Reading the interface between a minibinder and an anti-sigma factor antagonist

A phenylalanine on a loop, between helices that carry both nonpolar and charged side chains, marks the site examined here. The target is an anti-sigma factor antagonist, and its partner is a helical minibinder of 93 residues. All structures and binding outcomes below are computational estimates, and none has been measured.

The target sequence is: MTTLAIQIDPPQDTRQRVTLSGRLDTHTFHDLDEALSPLLATPITTLVLDLADLEYISSAGIRSIFKARKALATRHGKVLVAHPQPQIRKVFDMVKAVPLSDVFASTEELDAYLSTMQRKVIEEHANGDAPIVSHFANA

The starting binder is: SELSPEERAREVKRLGREMLEEAARLMRKYGIKNYEDFERFAEELERNGPPDEEDARLILAFARFGRYMEEKGGPEMARAFSAERRALEEDLQ

This is the structural model for those sequences.
């Protein structure tokens, strides 16, 4: 079952913090759009997306975040992403480096690629968290 | 959005290697020995439909990404990508 939990903090001046937990995908991106819409109608200039507990993002989720960024840009505001997990950070890095929408023939191809790469990063991060003890075991 | 040309080139090269590694896993699954045959297999999947929809999407995605690397990455990137392909093909023996 795909779920996204959204926590909206009280605003501080023109700064709004929103925490995302779970999966931001084709089943849940509308929930984010609906939560952000009224916030973007207020005079905030900085939206902080806390992604510490966000485990997965699809192409639809990426578009929702860019939509919010575009909305704030019209008044010189910005979206800041805080604490992305390694697989989420990887997706943002890929989008910056390669025009992925131009590479693939469909949303389904793009999301299959994104899902596979996120899974790979999670597996590598778990292995990379292996104790350094193995490095010292030969001493 | 704000990568320098050098930073972008590094990320594209790393993504290209990762793509080849994942394609090799699929190639082993389907008994494909080289990337030329992998691209032919992708063309057949596009025409005929795959035995597994997820695998078909991944095979098509990796074939398209490989073509992007060869055609849009520039000469240095294309040469590095070709070298990585040869190395990984040896591992498929």
């Amino acid at each position: 079952m795909t779920t996204l939990a959204i926590q909206i903090d009280p605003p501080q001046d023109t700064r709004q913090r929103v925490t995302l937990s779970g999966r931001l995908d084709t089943h849940t991106f509308h929930d984010l759009d609906e939560a952000l819409s009224p916030l973007l109608a207020t005079p905030i200039t900085t939206l902080v997306l806390d992604l510490a507990d966000l485990e997965y993002i699809s192409s639809a989720g990426i578009r929702s975040i860019f939509k919010a960024r575009k909305a704030l840009a019209t008044r010189h505001g910005k979206v800041l992403v805080a604490h992305p997990q390694p697989q989420i950070r990887k997706v943002f890095d890929m989008v910056k480096a390669v025009p992925l929408s131009d590479v693939f023939a469909s949303t389904e191809e793009l999301d299959a690629y994104l899902s596979t790469m996120q899974r790979k990063v999670i597996e590598e991060h778990a292995n990379g968290d292996a104790p350094i003890v193995s490095h010292f075991a030969n001493a | 959005s704000e990568l320098s040309p050098e930073e972008r080139a590094r990320e594209v090269k790393r993504l290209g290697r990762e793509m080849l590694e994942e394609a090799a896993r699929l190639m082993r699954k389907y008994g494909i020995k080289n990337y030329e045959d992998f691209e032919r297999f992708a063309e057949e999947l596009e025409r005929n439909g795959p035995p597994d929809e997820e695998d078909a999407r991944l095979i098509l995605a990796f074939a398209r990404f490989g073509r992007y690397m060869e055609e849009k990455g520039g000469p240095e990137m294309a040469r590095a990508f070709s070298a990585e392909r040869r190395a990984l093909e040896e591992d498929l023996q």

The binder's helix 1 places L15 against target M94, while its E18 and E22 form salt bridges with target K90 and K120. From helix 3, A61 and R64 meet that loop phenylalanine, target F104. Each variant is made from the best design so far, the incumbent, and is compared with it.

What does D91A do in the binder's helix 4? It is expected to reduce affinity. Neither aspartate nor alanine keeps a steady contact here, but the binder shifts, gaining a hydrogen bond from its R57 to target T116 and losing the bridge from its E22 to target K120. The contacts do not reveal why it moves.

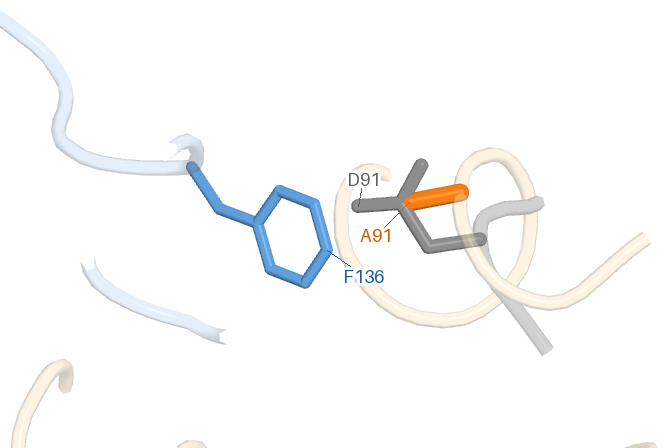
D91A near target F136, with the old binder laid onto the new pose, the old side chain gray, the new one orange and the target's residues blue. These views use one predicted model apiece and draw its polar contacts as dashes; some don't hold up in repeat predictions, and the text doesn't count them.

How does E22R in helix 1 fare? Predicted affinity decreases sharply. The glutamate lies against target M117 and pairs with target K120, whereas the arginine variant cannot be placed with confidence. Reversing the charge probably turns an attraction to the lysine into repulsion.

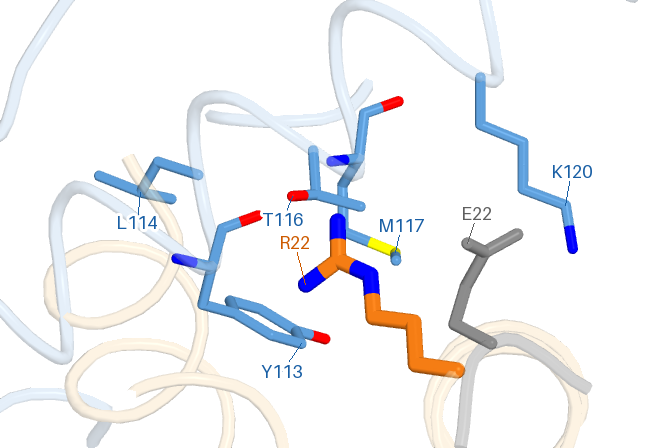
E22R laid onto the earlier design's pose, near target T116, M117 and K120.

What about E18D in helix 1 with E89N in helix 4? This variant is expected to be a much stronger binder, and it becomes the incumbent. The shorter D18 keeps the salt bridge to target K90 and also meets target K120, while binder position 89 has no lasting contact before or after. An acid lying near both lysines is a plausible benefit, though neither substitution is tested alone.

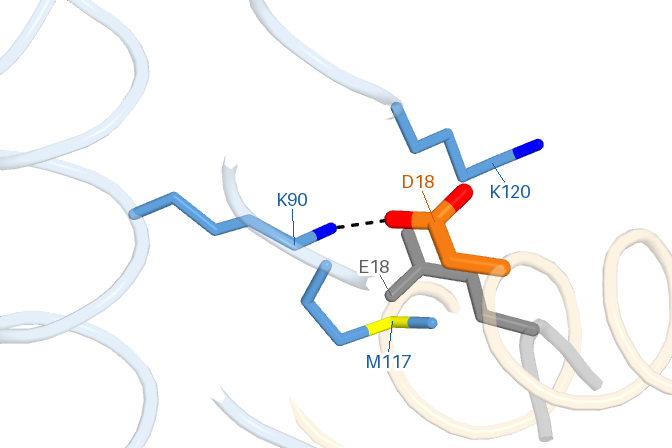
E18D with target K90, M117 and K120.

What happens when helix 3 receives A61L? The substitution is predicted to be very harmful. Alanine already touches target F104 and E109, and leucine reaches target Y113 as well, but binder L3 loses target A97 and binder D18 loses target K120. The extra bulk may prop the partners apart elsewhere, so a new local contact need not be a net gain.

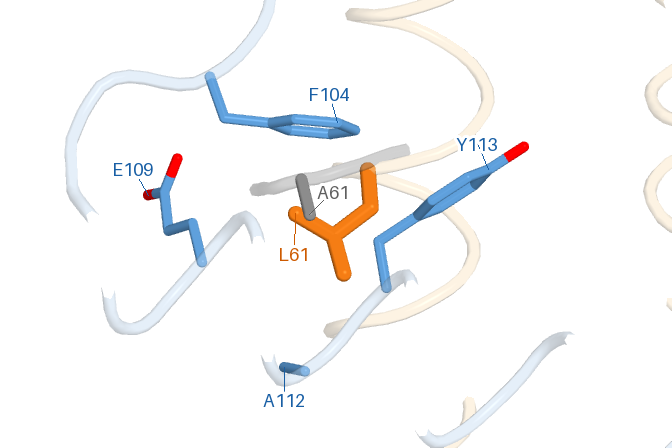
A61L among target F104, E109, A112 and Y113.

How do L15D in helix 1 and R64K in helix 3 work together? They are expected to reduce affinity greatly, and no reliable pose emerges. In the incumbent, L15 rests on target M94, and R64 lies along target F104 and A105 while bridging to E109. Burying an acid against methionine could be costly, as could reshaping the basic side chain, and this pair cannot separate the two.

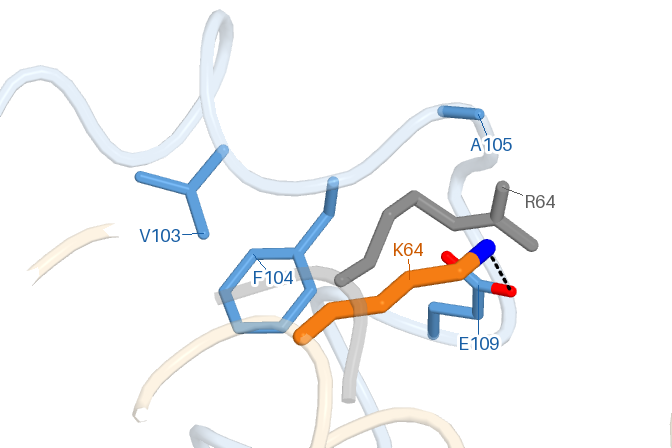
R64K with target V103, F104, A105 and E109.

Where does L58N in helix 3, paired with M77F in helix 4, lead? The variant underperforms badly in silico. Binder position 58 trades nonpolar contact with target A112 for a hydrogen bond to T116, and position 77 gives up a faint touch on target A97 and V98. Binder E22 also loses target M117. The hydrogen bond apparently fails to repay the losses, whichever substitution causes them.

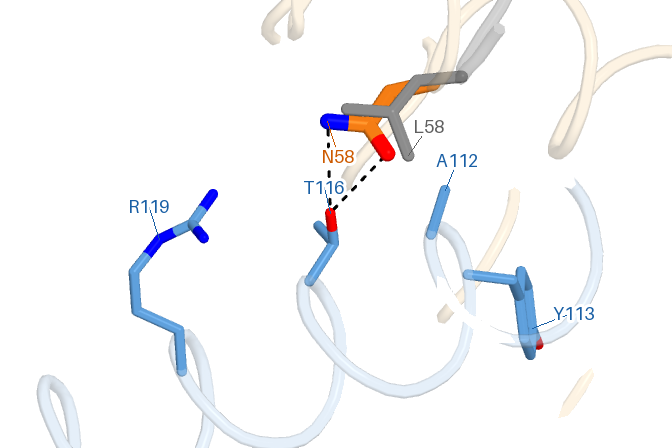
L58N beside target A112, Y113, T116 and R119.

What does F65L do in helix 3? It is expected to enhance affinity, and it is carried forward. Leucine keeps the phenylalanine's contacts with target V103, F104 and Y113 and gives up V98, which binder L15 now reaches. This nonpolar patch seems to suit a smaller aliphatic side chain, perhaps because the neighbors can settle more closely.

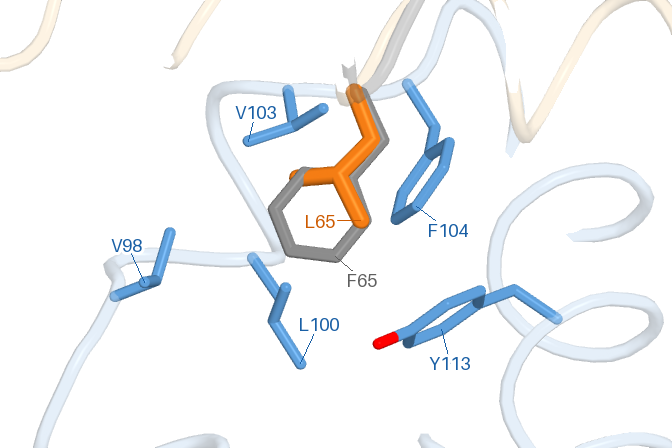
F65L among target V98, L100, V103, F104 and Y113.

What follows from R25K in helix 1 and A87E in helix 4? Predicted affinity is essentially unchanged, so the incumbent stays. Binder R25 sits near the like charge of target K120, while K25 has no persistent partner, and neither does either residue at binder position 87. Any relief from repulsion brings no visible net benefit.

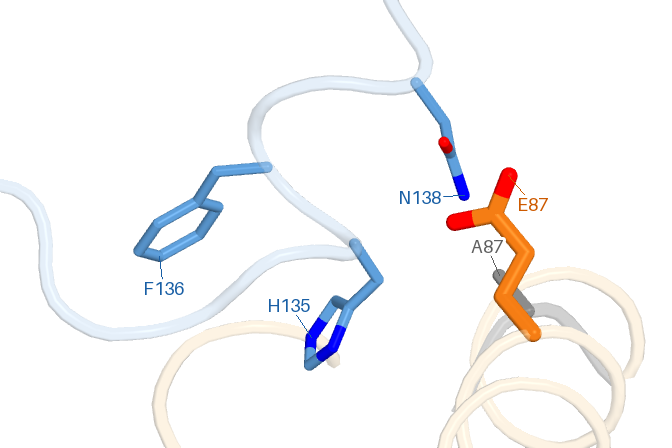
A87E near target H135, F136 and N138.

And if A87E comes with E70A in helix 3? That variant is expected to be a far weaker binder. Binder E87 only grazes target H135, and binder position 70 holds no steady contact in either form. Comparison with the previous pair casts suspicion on E70A, but the contacts do not explain the drop.

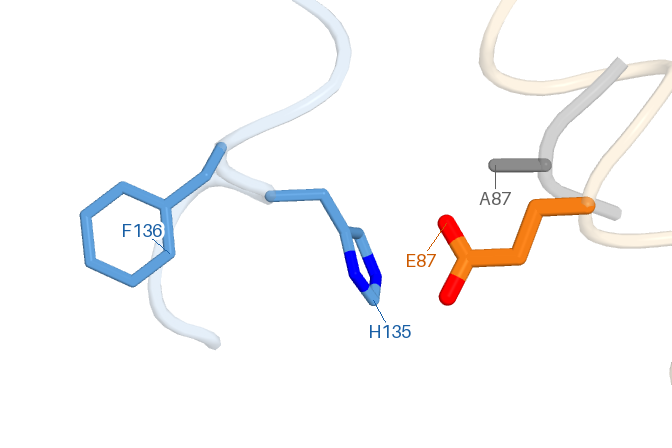
A87E with target H135 and F136.

What does R64K do on its own? Predicted affinity decreases steeply. Lysine preserves the salt bridge to target E109 but no longer lies against target F104 and A105. The binder also shifts, exchanging salt bridges along helix 1 and losing the one between its D18 and target K90. Arginine's broad, flat guanidinium group probably supplies a fit that charge alone cannot.

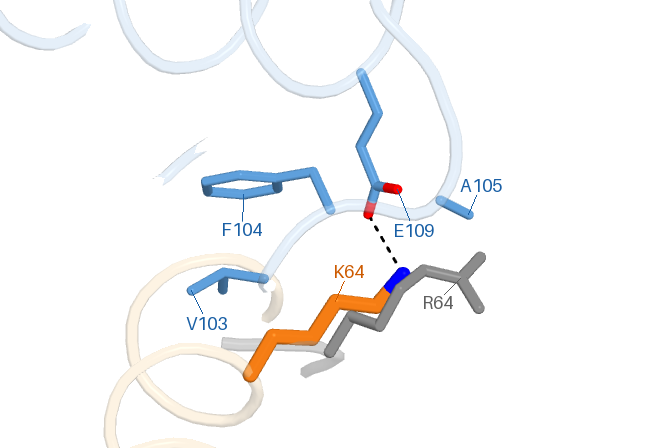
R64K beside target V103, F104, A105 and E109.

How does R64K behave alongside R14E in helix 1? The pair is predicted to be strongly harmful. Binder position 14 loses its slight contact with target K90, and K64 again bridges to target E109 without covering F104 or A105. The lysine could account for the result, which leaves the share of R14E uncertain.

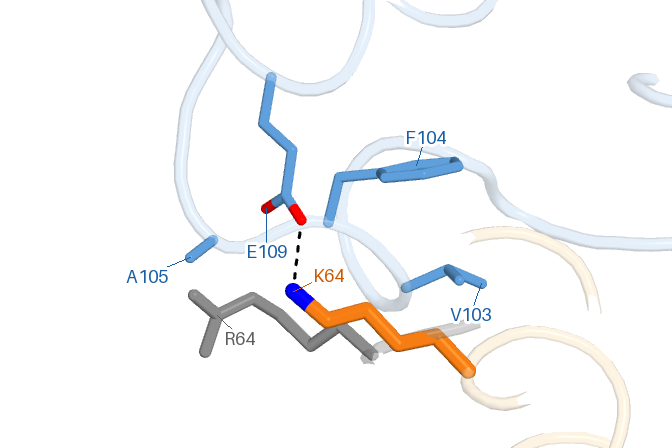
R64K, from the paired variant, with target V103, F104, A105 and E109.

What comes of M19E in helix 1 with A61H in helix 3? The variant underperforms by a wide margin in silico and has no trustworthy pose. In the incumbent, M19 brushes target Y113 and A61 sits against target F104. Histidine may crowd that spot, as leucine seemed to, although a new charge at binder position 19 could also be responsible.

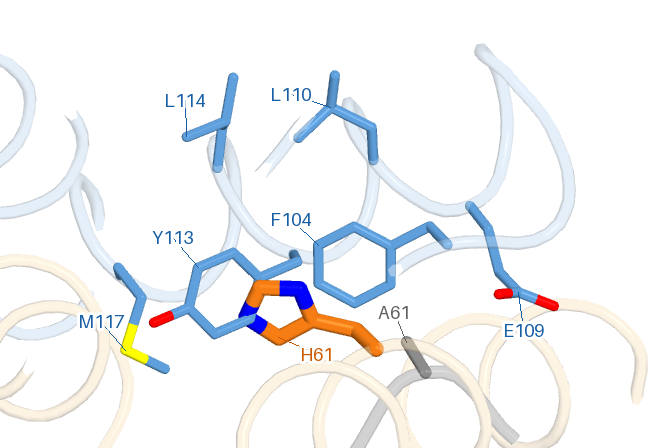
A61H laid onto the earlier design's pose, near target F104, E109 and Y113.

What if helix 3 takes both L58Y and R64M? These substitutions are expected to reduce affinity substantially, and the binder's placement becomes uncertain. Methionine cannot reproduce arginine's salt bridge to target E109, and tyrosine puts a large ring where leucine meets target A112. Either change could contribute.

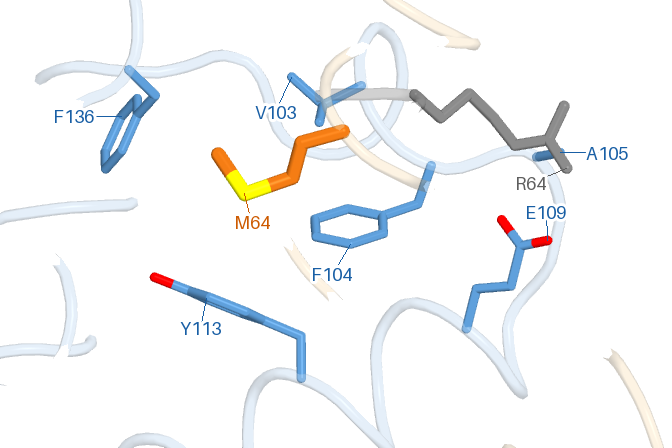
R64M with target residues including F104, A105, E109 and Y113.

What does D91A do in the present incumbent? Predicted affinity increases, and this variant takes over. Where aspartate has no regular partner, alanine now rests against target F136, and binder L20, E21 and L88 gather around the same ring. Removing the charge plausibly lets helices 1 and 4 offer a nonpolar seat for the target's tail. The same substitution underperforms in silico in the starting design, where this contact does not form, so its value appears to depend on the substitutions adopted since.

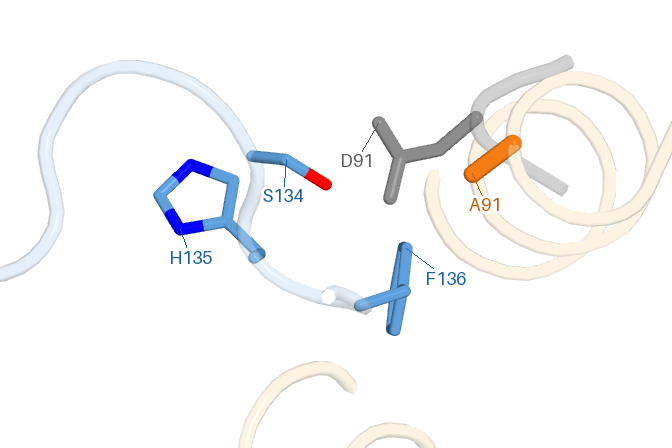
D91A beside target S134, H135 and F136.

How does L58Y fare with R25V in helix 1? The variant is expected to be a much weaker binder. Tyrosine keeps target A112 and adds T116, but neighboring binder R57 loses target E109 and A112, and binder L20 loses target F136. Binder position 25 makes no steady contact either way. Crowding by the ring is a reasonable guess, though valine, a poor helix former, may matter too.

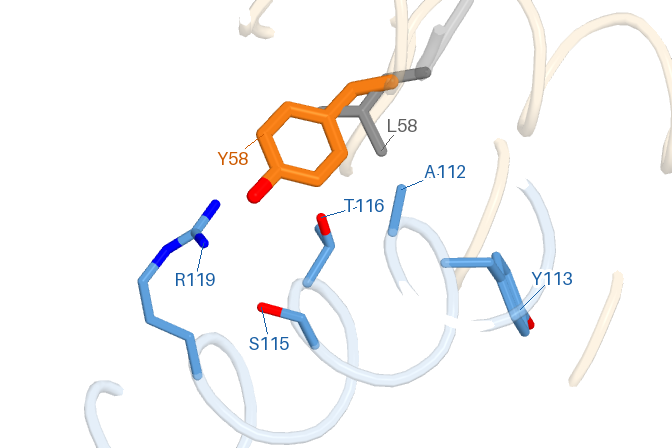
L58Y among target A112, Y113, S115, T116 and R119.

What is the effect of E22N in helix 1? It is predicted to be very harmful. Glutamate lies against target T116, M117 and K120 and forms a salt bridge with the lysine, while the shorter, neutral asparagine only skims them. Together with E22R, this suggests that the position needs a negative charge, and perhaps glutamate's reach as well.

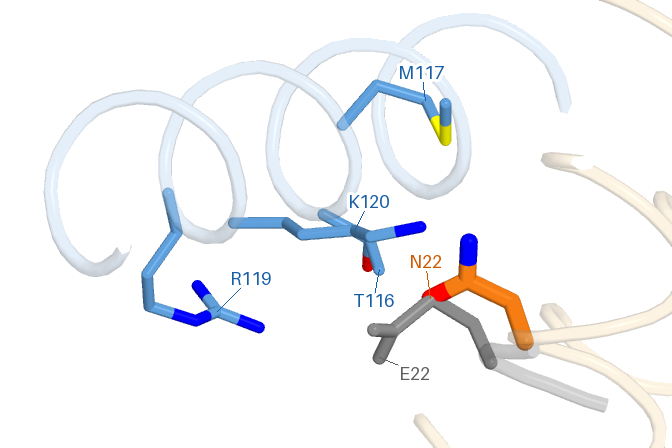
E22N with target T116, M117, R119 and K120.

What happens when E21A in helix 1 accompanies L58Y? Predicted affinity decreases greatly. Binder E21 bridges to target K120 and touches target H135 and F136, all of which alanine gives up. The pose shifts, and binder Y58 is left with a marginal contact to target Y113. Every variant containing L58Y has fared poorly, but always with a second substitution that may share the blame.

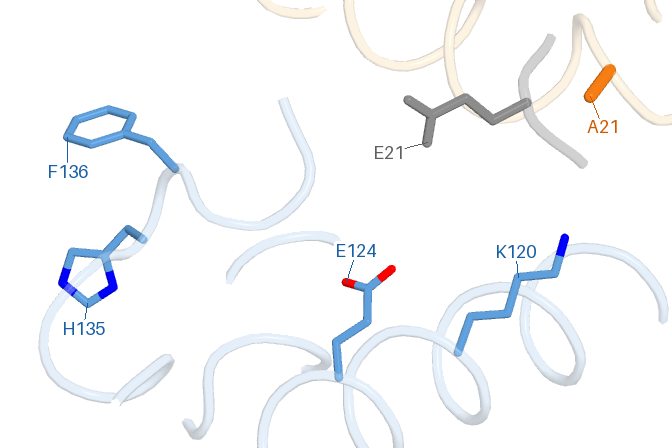
E21A near target K120, E124, H135 and F136.

What does R14E do by itself? It underperforms heavily in silico. Binder R14 sits close to the like charge of target K90, and glutamate turns that arrangement into a salt bridge with no contacts lost elsewhere. The contacts therefore leave this outcome unexplained, a reminder that an attractive charge pair does not guarantee a better prediction.

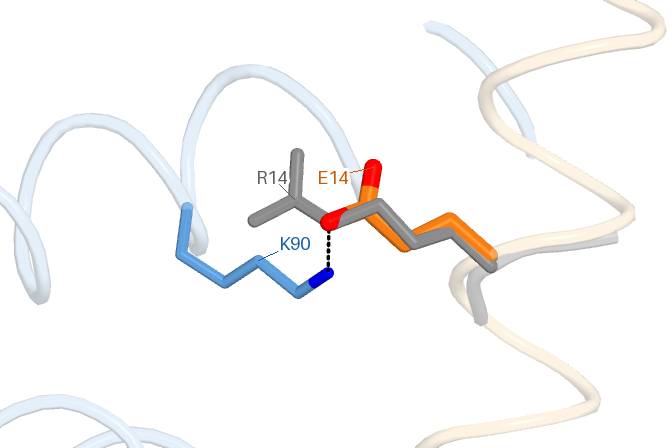
R14E beside target K90.

How do R17N and E21D, both in helix 1, turn out? They are expected to reduce affinity markedly. Binder position 17 loses target H135, while D21 gives up target H135, F136 and the salt bridge to K120, retaining only a light touch on that lysine. Binder D18 and E22 also lose their close fit against it. The shorter side chains probably fall short of their partners, though their separate effects are unknown.

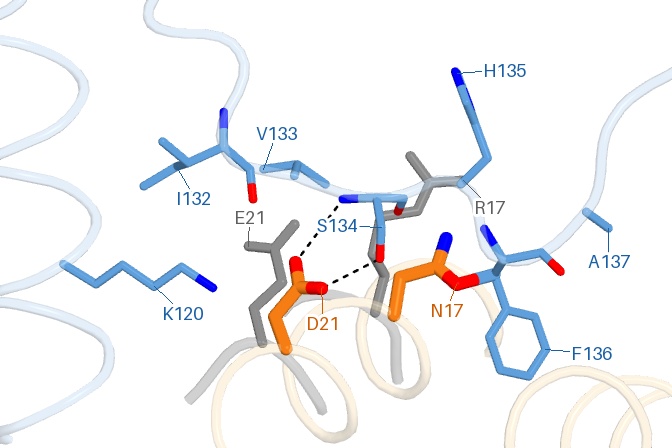
R17N and E21D with target K120 and the stretch from I132 to A137.

The best design overall carries E18D, F65L, E89N and D91A. It is expected to be a far stronger binder than the starting design, and its interface is predicted with confidence.

Its sequence is: SELSPEERAREVKRLGRDMLEEAARLMRKYGIKNYEDFERFAEELERNGPPDEEDARLILAFARLGRYMEEKGGPEMARAFSAERRALNEALQ

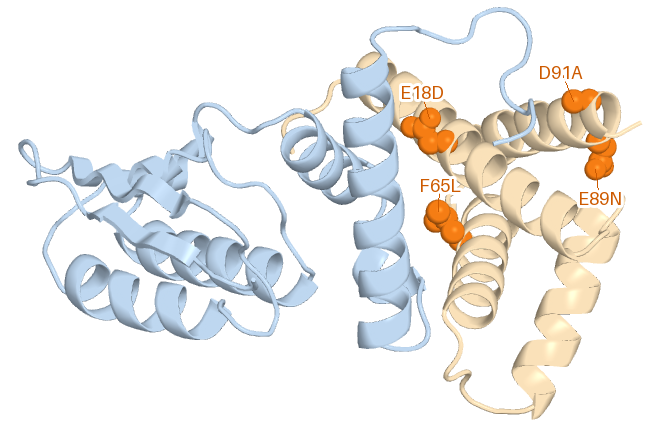
The whole final complex, with the target pale blue, the binder pale orange and the side chains that differ from the start as orange spheres.

What, then, does this target want? Along the binder's helix 1, the predictions favor acids facing target K90 and K120, with aspartate at 18 and glutamate at 21 and 22. The evidence is most direct for E22, since the other two change only in pairs. Nearby, binder L15 provides a nonpolar partner for target M94 and V98.

Around target F104, the predictions favor a closely fitted helix 3: a small alanine at 61, leucine over phenylalanine at 65, and an arginine at 64 that both covers the loop and pairs with target E109. Binder L58, F62 and Y68 complete this face. Target F136 offers a further nonpolar contact, with binder L20, A87, L88 and A91, although alanine at 91 is predicted to help only in the later background.

The predictions argue against removing or reversing the charge at binder position 22, enlarging 61, exchanging R64 for lysine and placing glutamate at 14. With less certainty, because the substitutions come in pairs, they also disfavor acids at 15 or 19, shorter side chains at 17 and 21, asparagine or tyrosine at 58, and alanine at 70.